# Nanobody edits against a HIT domain-containing protein

The target, a HIT domain-containing protein from Candidatus Berkelbacteria: MDKCLFCQIIEGNLPCEKVLETSHYMAFKDIHPKAPVHVLIVPKRHVERPEELRAEELHDMFLGSEEIAQILGVKETGYRLIFNVGKHAGQEIDHVHLHLLGGAPSGRMF

The starting nanobody (VHH): QVQLQESGGGLVQAGGSLRLSCAASGSIPINTYMGWYRQAPGKQREFVAISLGTITNYAGSVKGRFTISRDNAKNTVYLQMNSLEPEDTAVYYCNVVDYRSNYWGQGTQVTVSA

Modelled complex:
Amino acid sequence: MDKCLFCQIIEGNLPCEKVLETSHYMAFKDIHPKAPVHVLIVPKRHVERPEELRAEELHDMFLGSEEIAQILGVKETGYRLIFNVGKHAGQEIDHVHLHLLGGAPSGRMF
Amino acid sequence: QVQLQESGGGLVQAGGSLRLSCAASGSIPINTYMGWYRQAPGKQREFVAISLGTITNYAGSVKGRFTISRDNAKNTVYLQMNSLEPEDTAVYYCNVVDYRSNYWGQGTQVTVSA
């Protein structure tokens, strides 16, 4: 059975534009960005939903998002963090990922 | 919907070369993973080569011998295989994948004789 796309990126089998990496997650640019800054923050462990994340994983990813926002110059102007959970939210890969979007005014919430 | 058709396989002596082609039936964006996997009899399918835009990566066993390239005007990805060894004998599969889709070709046989 083939490994998921994000697992293959984390393992180094698929290339990416890496932004930051810790023992718990890898952050890399989305290949089809929806904003001038669009980064995916992805836990190294394969889990499908955010409630399955361990406390230390989620905490590291959350602190990581602020560090990434600083590196990419959107901390002061603002950024949006999104977990898309389930079909109605548009989740298309069953490996949890936190979107970081910035670099332009955000659209409507819904 | 994308359909993939591999061609270019065949029988070749060790040390020889082959060029595989994979033509896609639909438009494929430049920022899409396109690549090659292979499966020898009785073994699991294994990674060979991948491209994303201008970025490429290769399995260690083929690095320096195989080259992946892409012709966007023809929606075609190629695998140039040089210095072939009997261990390269396998069915080679084209793969096109992004965050929303994962397409595979039907495969083309490559046989390398001693």

The site spans a helix bearing the target's Leu5 and Phe6, loops around Pro15, Ile31 and Glu92, and Leu40 on a strand. Residues are numbered sequentially along each chain, not by an antibody scheme. All structures and outcomes here are computed predictions, not laboratory measurements.

Every edit is to the binder, and the contacts listed for it are target residues. Each trial is compared with the parent sequence, the best design up to that point.

## The CDR loops against Leu5, Pro15 and Ile31

Trial 1 changes tyrosine 33 to phenylalanine, leucine 52 to phenylalanine and aspartate 98 to glutamate. In CDR1, Tyr33 packs against the target's Leu5, Leu14, Pro15 and Ile31 and hydrogen bonds to the Pro15 backbone. Leu52 in CDR2 touches Ile31, and Asp98 in CDR3 touches His32. Predicted binding after these edits is reduced, and no reliable pose emerges. Phenylalanine cannot make the hydrogen bond, which may contribute.

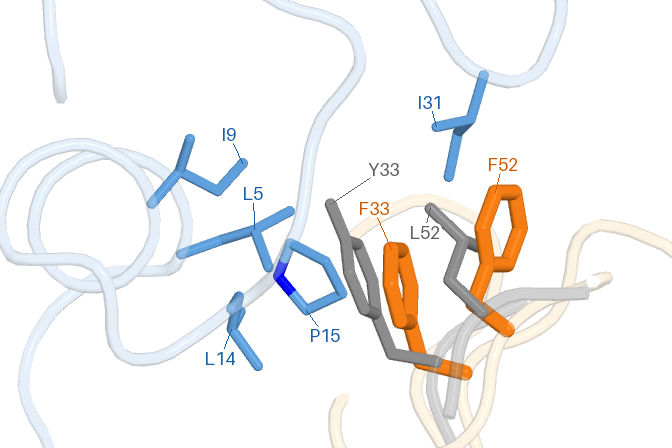
Tyrosine 33 and leucine 52 to phenylalanine, overlaid on the parent pose, with old side chains gray, new ones orange and target residues, including Leu5, Pro15 and Ile31, blue. Each close-up shows one of several predicted models, with close polar atoms joined by dashes; a bond that most other predictions lack is treated as absent in the text.

Trial 2 changes three CDR3 residues: aspartate 98 to tryptophan, tyrosine 99 to phenylalanine and arginine 100 to lysine. Asp98 touches the target's His32. Tyr99 sits among Leu5, Phe6, Asp30, Ile31, Leu40 and Ile93, hydrogen bonding to the Ile31 backbone, while Arg100 forms a salt bridge with Glu92, near the like-charged Lys34. Incorporating these edits is expected to reduce affinity. The binder's placement becomes uncertain, perhaps through added bulk or the missing hydroxyl.

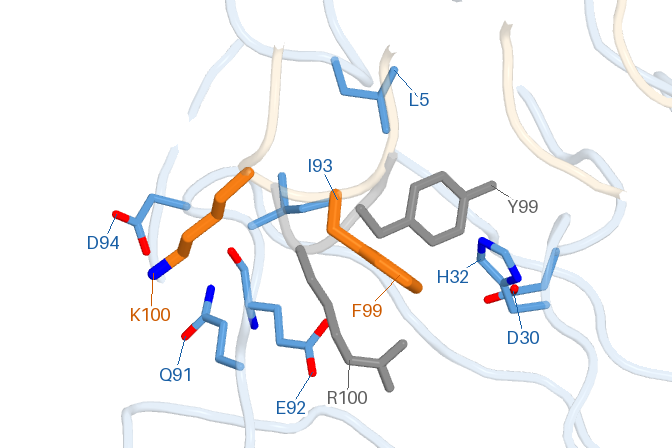
Tyrosine 99 to phenylalanine and arginine 100 to lysine, near the target's Asp30, His32 and Glu92.

Trial 3 changes isoleucine 50 to tryptophan, at a CDR2 position resting on the target's Leu14 and Pro15. Upon this edit, the complex is predicted to form less readily. No dependable pose results, and the large ring may not fit there.

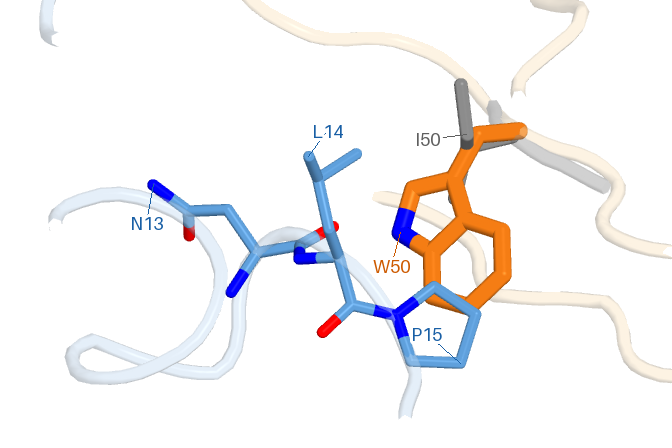
Isoleucine 50 to tryptophan, overlaid on the parent pose beside the target's Leu14 and Pro15.

Trial 4 changes asparagine 31 to isoleucine, tyrosine 33 to tryptophan and leucine 52 to aspartate. All three original residues touch the target's Ile31, and the binder's Asn31 hydrogen bonds to its backbone. The variant is predicted to underperform the parent sequence, and its pose is unresolved. A carboxylate at 52 would face a hydrocarbon side chain, one plausible cost among three simultaneous changes.

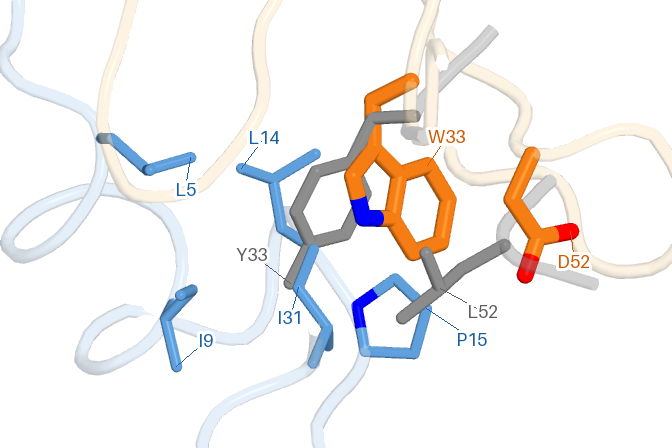
Tyrosine 33 to tryptophan and leucine 52 to aspartate, with the target's Leu5, Pro15 and Ile31.

Trial 5 changes isoleucine 50 to arginine, again over the target's Leu14 and Pro15. The edit appears to impair modelled binding, leaving no trustworthy pose. Together with trial 3, this suggests that the spot suits a compact nonpolar side chain.

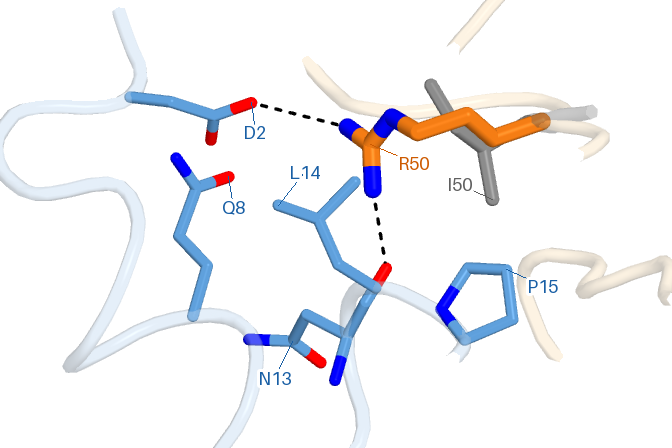
Isoleucine 50 to arginine, near the target's Gln8, Leu14 and Pro15.

Trial 6 examines asparagine 31 to aspartate, asparagine 57 to leucine and tyrosine 99 to glutamate. Asn31 bonds to the backbone of the target's Ile31, Asn57 in CDR2 grazes Gly12, and Tyr99 occupies the largely hydrophobic pocket by Phe6. Predicted binding is diminished, with no clear placement. Glutamate would bring negative charge into that pocket beside the target's Asp30, a likely penalty, though not tested alone.

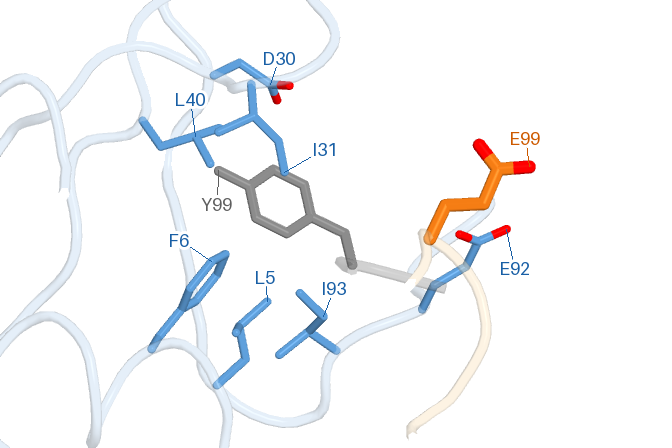
Tyrosine 99 to glutamate, overlaid on the parent pose among the target's Phe6, Asp30 and Ile31.

Trial 7 changes threonine 32 to arginine, tyrosine 33 to phenylalanine and tyrosine 99 to valine. Thr32 in CDR1 only brushes the target's His32, while both tyrosines pack against Leu5 and Ile31. Computed binding after these edits is reduced, and the pose is uncertain. Losing two hydroxyls and one ring could explain it.

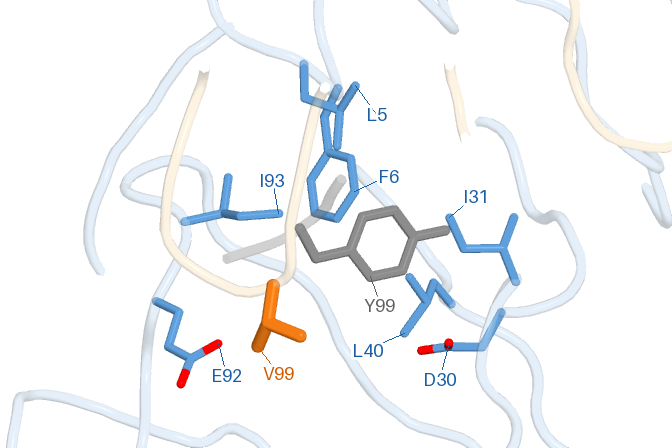
Tyrosine 99 to valine, overlaid on the parent pose near the target's Leu5, Phe6 and Ile31.

Trial 8 changes asparagine 31 to aspartate, tyrosine 33 to valine and isoleucine 50 to threonine. Asn31 contacts the target's Ile31, and the other two cover Leu14 and Pro15. Incorporating these edits is predicted to lower affinity. No convincing pose remains, possibly because the smaller side chains leave that nonpolar patch poorly covered.

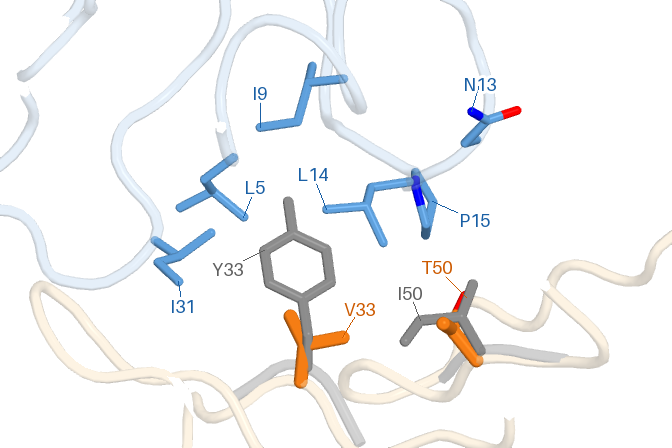
Tyrosine 33 to valine and isoleucine 50 to threonine, overlaid on the parent pose by the target's Leu14 and Pro15.

## CDR1 and CDR3 around Ile31

Trial 9 changes asparagine 31 to leucine, replacing a residue that touches the target's Ile31 and hydrogen bonds to its backbone. Upon this edit, the complex is predicted to form about as readily, and the parent sequence stays. Leucine keeps the packing and loses that bond, while its own backbone bonds to the target's His32. The asparagine's bond therefore seems replaceable.

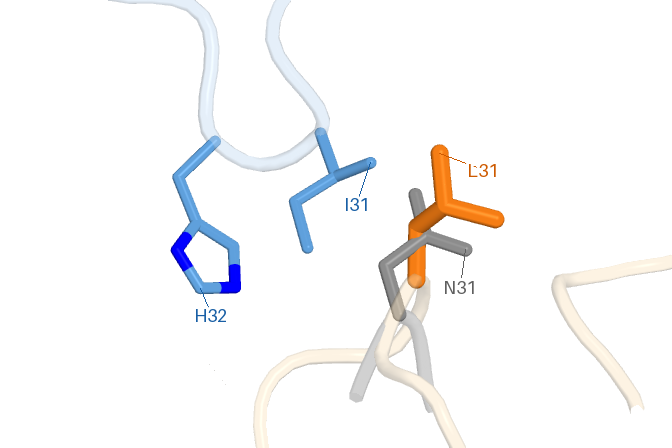
Asparagine 31 to leucine, beside the target's Ile31 and His32.

Trial 10 changes tyrosine 33 to tryptophan, at the position contacting the target's Leu5, Leu14, Pro15 and Ile31. The variant is predicted to outperform the parent sequence by a wide margin and replaces it. Trp33 keeps those contacts and the bond to the Pro15 backbone, and also reaches Ile9. The indole probably fills the hydrophobic surface better while still supplying a hydrogen bond donor. Elsewhere, the binder's Ile55 gains contact with Glu17, and its Tyr99 bonds to Asp30 and touches His32 but leaves Leu40. In hindsight, the accompanying edits probably account for trial 4.

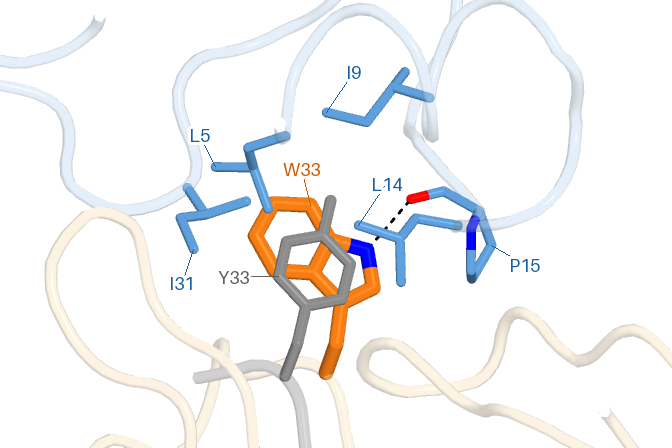
Tyrosine 33 to tryptophan, among the target's Leu5, Ile9, Leu14, Pro15 and Ile31.

Trial 11 changes tyrosine 99 to glutamine. The tyrosine now packs against the target's Leu5, Phe6, Asp30, Ile31, His32 and Ile93, bonding to Asp30 and the Ile31 backbone. The edit appears to impair modelled binding severely, and no reliable pose survives. Glutamine can donate hydrogen bonds, so the pocket probably also needs the ring's shape and reach.

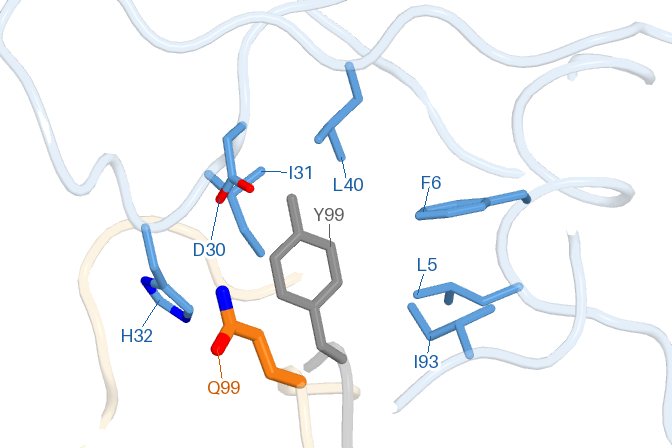
Tyrosine 99 to glutamine, overlaid on the parent pose among the target's Phe6, Asp30 and Ile31.

## The Pro15 and Glu17 loop and its surroundings

Trial 12 examines threonine 32 to valine, isoleucine 55 to arginine and threonine 56 to isoleucine. Ile55 in CDR2 lies against the target's Pro15 and Glu17, and neither threonine makes a lasting contact. Predicted binding is essentially unaffected, so the edits are not kept. Arg55 touches Pro15, Cys16 and Glu17 without forming a salt bridge, and the binder's Asn57 meets Pro15. Val32 and Ile56 stay off the target, and the added packing seems to count for little.

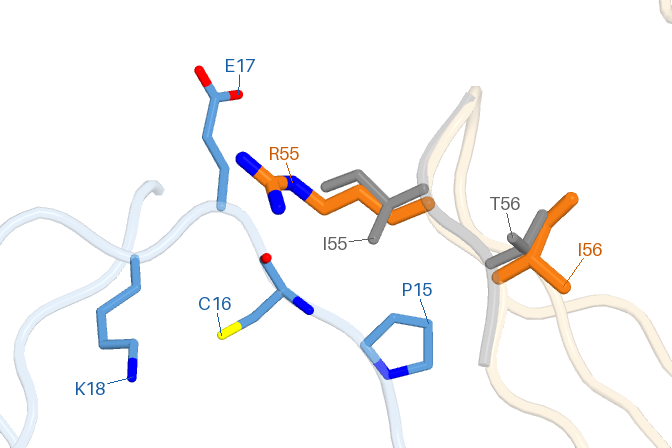
Isoleucine 55 to arginine and threonine 56 to isoleucine, near the target's Pro15, Cys16 and Glu17.

Trial 13 changes asparagine 31 to serine, tryptophan 33 to tyrosine and arginine 100 to lysine. Asn31 bonds to the backbone of the target's Ile31, Trp33 spans the patch that includes Ile9, and Arg100 pairs with Glu92. Predicted binding after these edits is greatly reduced. Ser31 touches Ile31 without the bond, Lys100 keeps the salt bridge, and Tyr33 falls short of Ile9. Given trial 10, the reversion at 33 is the likeliest cause.

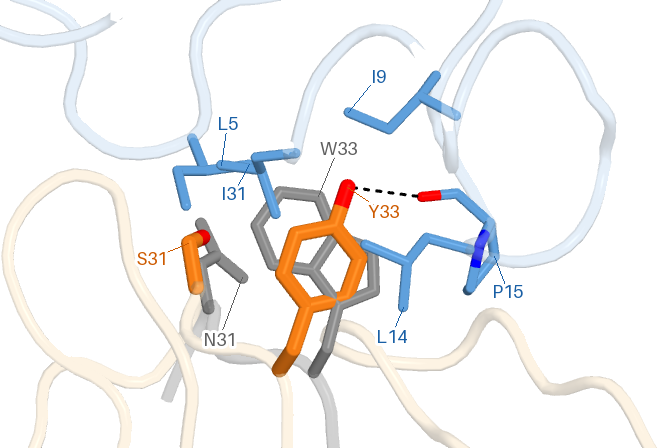
Tryptophan 33 to tyrosine and asparagine 31 to serine, with the target's Ile9, Pro15 and Ile31.

Trial 14 changes proline 29 to valine, tryptophan 33 to leucine and asparagine 57 to aspartate. Pro29 in CDR1 touches the target's His32, Trp33 covers the patch around Pro15, and Asn57 skims Gly12. Incorporating these edits is expected to reduce affinity sharply. The pose is undetermined. Leucine lacks the indole's breadth and its donor, a plausible cause, although the other edits may contribute.

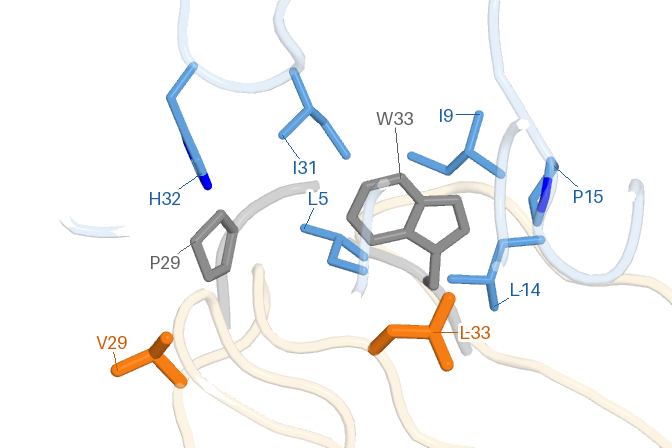
Tryptophan 33 to leucine and proline 29 to valine, with the target's Leu14, Pro15 and His32.

Trial 15 changes isoleucine 55 to arginine, threonine 56 to isoleucine and valine 97 to methionine. Ile55 touches the target's Pro15 and Glu17, Thr56 has no persistent contact, and Val97 in CDR3 grazes Leu5. Upon these edits, the complex is predicted to form far more readily, and the variant becomes the parent sequence. Arg55 forms a salt bridge with Glu17, Ile56 brushes Pro15, and Met97 packs against Leu14. In the binder's framework, Tyr37 bonds to the target's Gln8 and Phe47 meets Asn13. The binder's Asn57 gains Pro15, while its Pro29 leaves His32.

The longer methionine may help seat the binder so that these contacts form. However, trial 12 shares the CDR2 edits but also alters position 32, so the comparison does not isolate Met97.

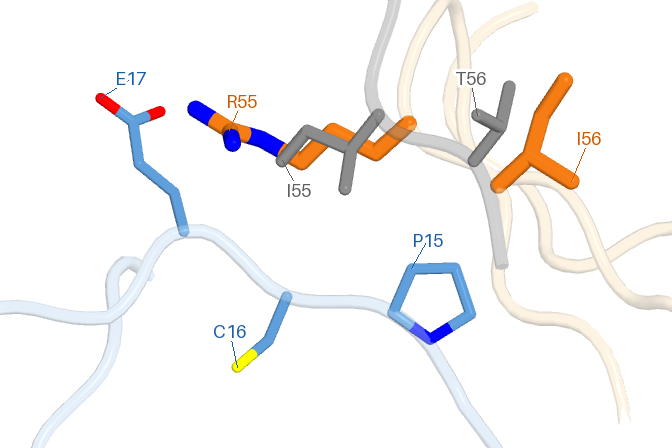
Isoleucine 55 to arginine and threonine 56 to isoleucine, alongside the target's Pro15, Cys16 and Glu17.

## CDR2 and the Glu92 side

Trial 16 changes serine 51 to isoleucine, isoleucine 56 to valine and arginine 100 to tyrosine. Ser51 and Ile56 lightly touch the target's Pro15, and Arg100 pairs with Glu92. The variant is predicted to underperform the parent sequence badly. Tyr100 touches Glu92 but cannot form the salt bridge, and neither CDR2 replacement holds a contact. The binder's Pro29 returns to His32, while its framework releases Gln8 and Asn13. Both the lost charge and a shifted pose may matter.

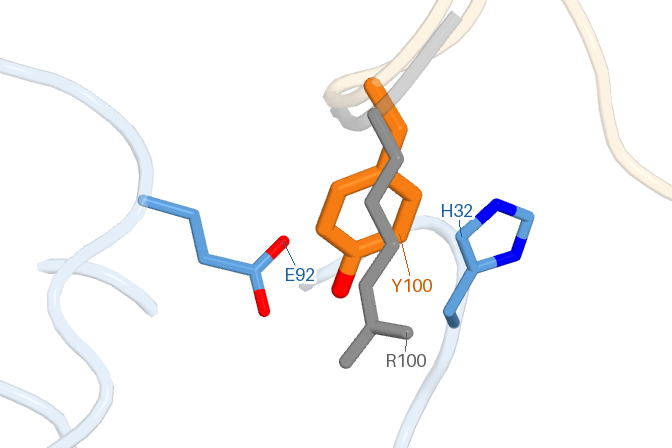
Arginine 100 to tyrosine, near the target's His32 and Glu92.

Trial 17 changes isoleucine 56 to methionine, replacing a residue that just reaches the target's Pro15. The edit appears to impair modelled binding greatly. Met56 makes no stable contact, and although the binder's Met97 picks up the target's Met1, the framework again loses Gln8 and Asn13. The slight contact at 56 does not explain so large a drop, so isoleucine may act indirectly by shaping CDR2.

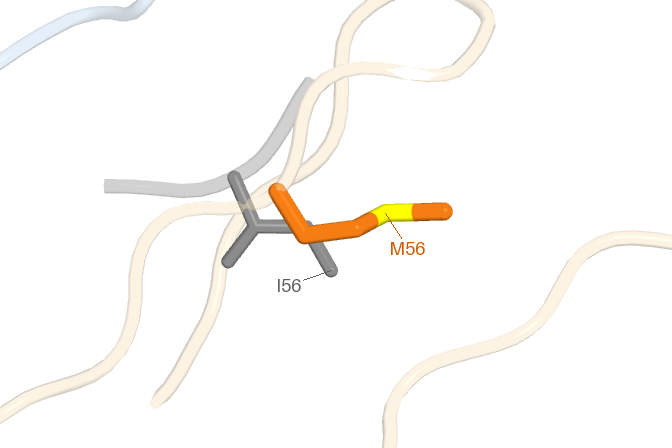
Isoleucine 56 to methionine, with no target residue close enough to be drawn.

## The whole interface

The best design is that of trial 15, carrying Trp33, Arg55, Ile56 and Met97. It is predicted to bind far better than the starting nanobody, with a confidently modelled interface.

Its sequence: QVQLQESGGGLVQAGGSLRLSCAASGSIPINTWMGWYRQAPGKQREFVAISLGTRINYAGSVKGRFTISRDNAKNTVYLQMNSLEPEDTAVYYCNVMDYRSNYWGQGTQVTVSA

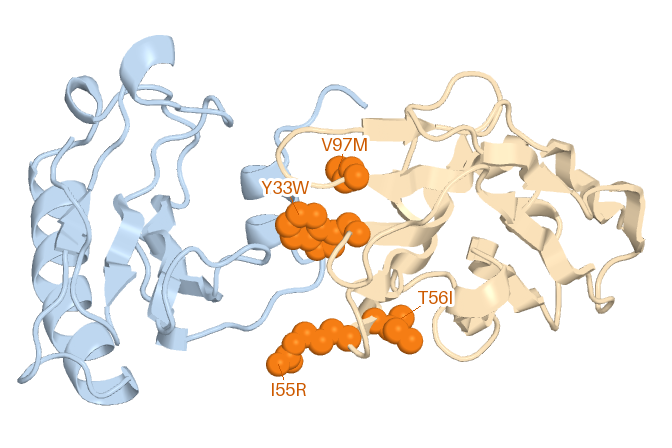
The final complex, with the target pale blue, the binder pale orange and side chains that differ from the start as orange spheres.

The predictions favor two aromatic anchors that also donate hydrogen bonds. The binder's Trp33 covers the target's Leu5, Ile9, Leu14, Pro15 and Ile31 and bonds to the Pro15 backbone. Its Tyr99 fills the pocket by Phe6, bonding to Asp30 and the Ile31 backbone.

Around these, they favor nonpolar residues at binder positions 50, 52 and 97 against the target's Leu14, Pro15 and Ile31, and positive charges at 55 and 100 facing Glu17 and Glu92. Arg55, Ile56 and Met97 are best kept as a set, along with the framework contacts of Tyr37 and Phe47. Positions 31 and 32 look more tolerant.

The predictions argue against smaller side chains at 33 or 99, tryptophan or arginine at 50, and methionine at 56. On weaker evidence from combined edits, they also disfavor acidic residues against the hydrophobic patches and removing the charge at 100.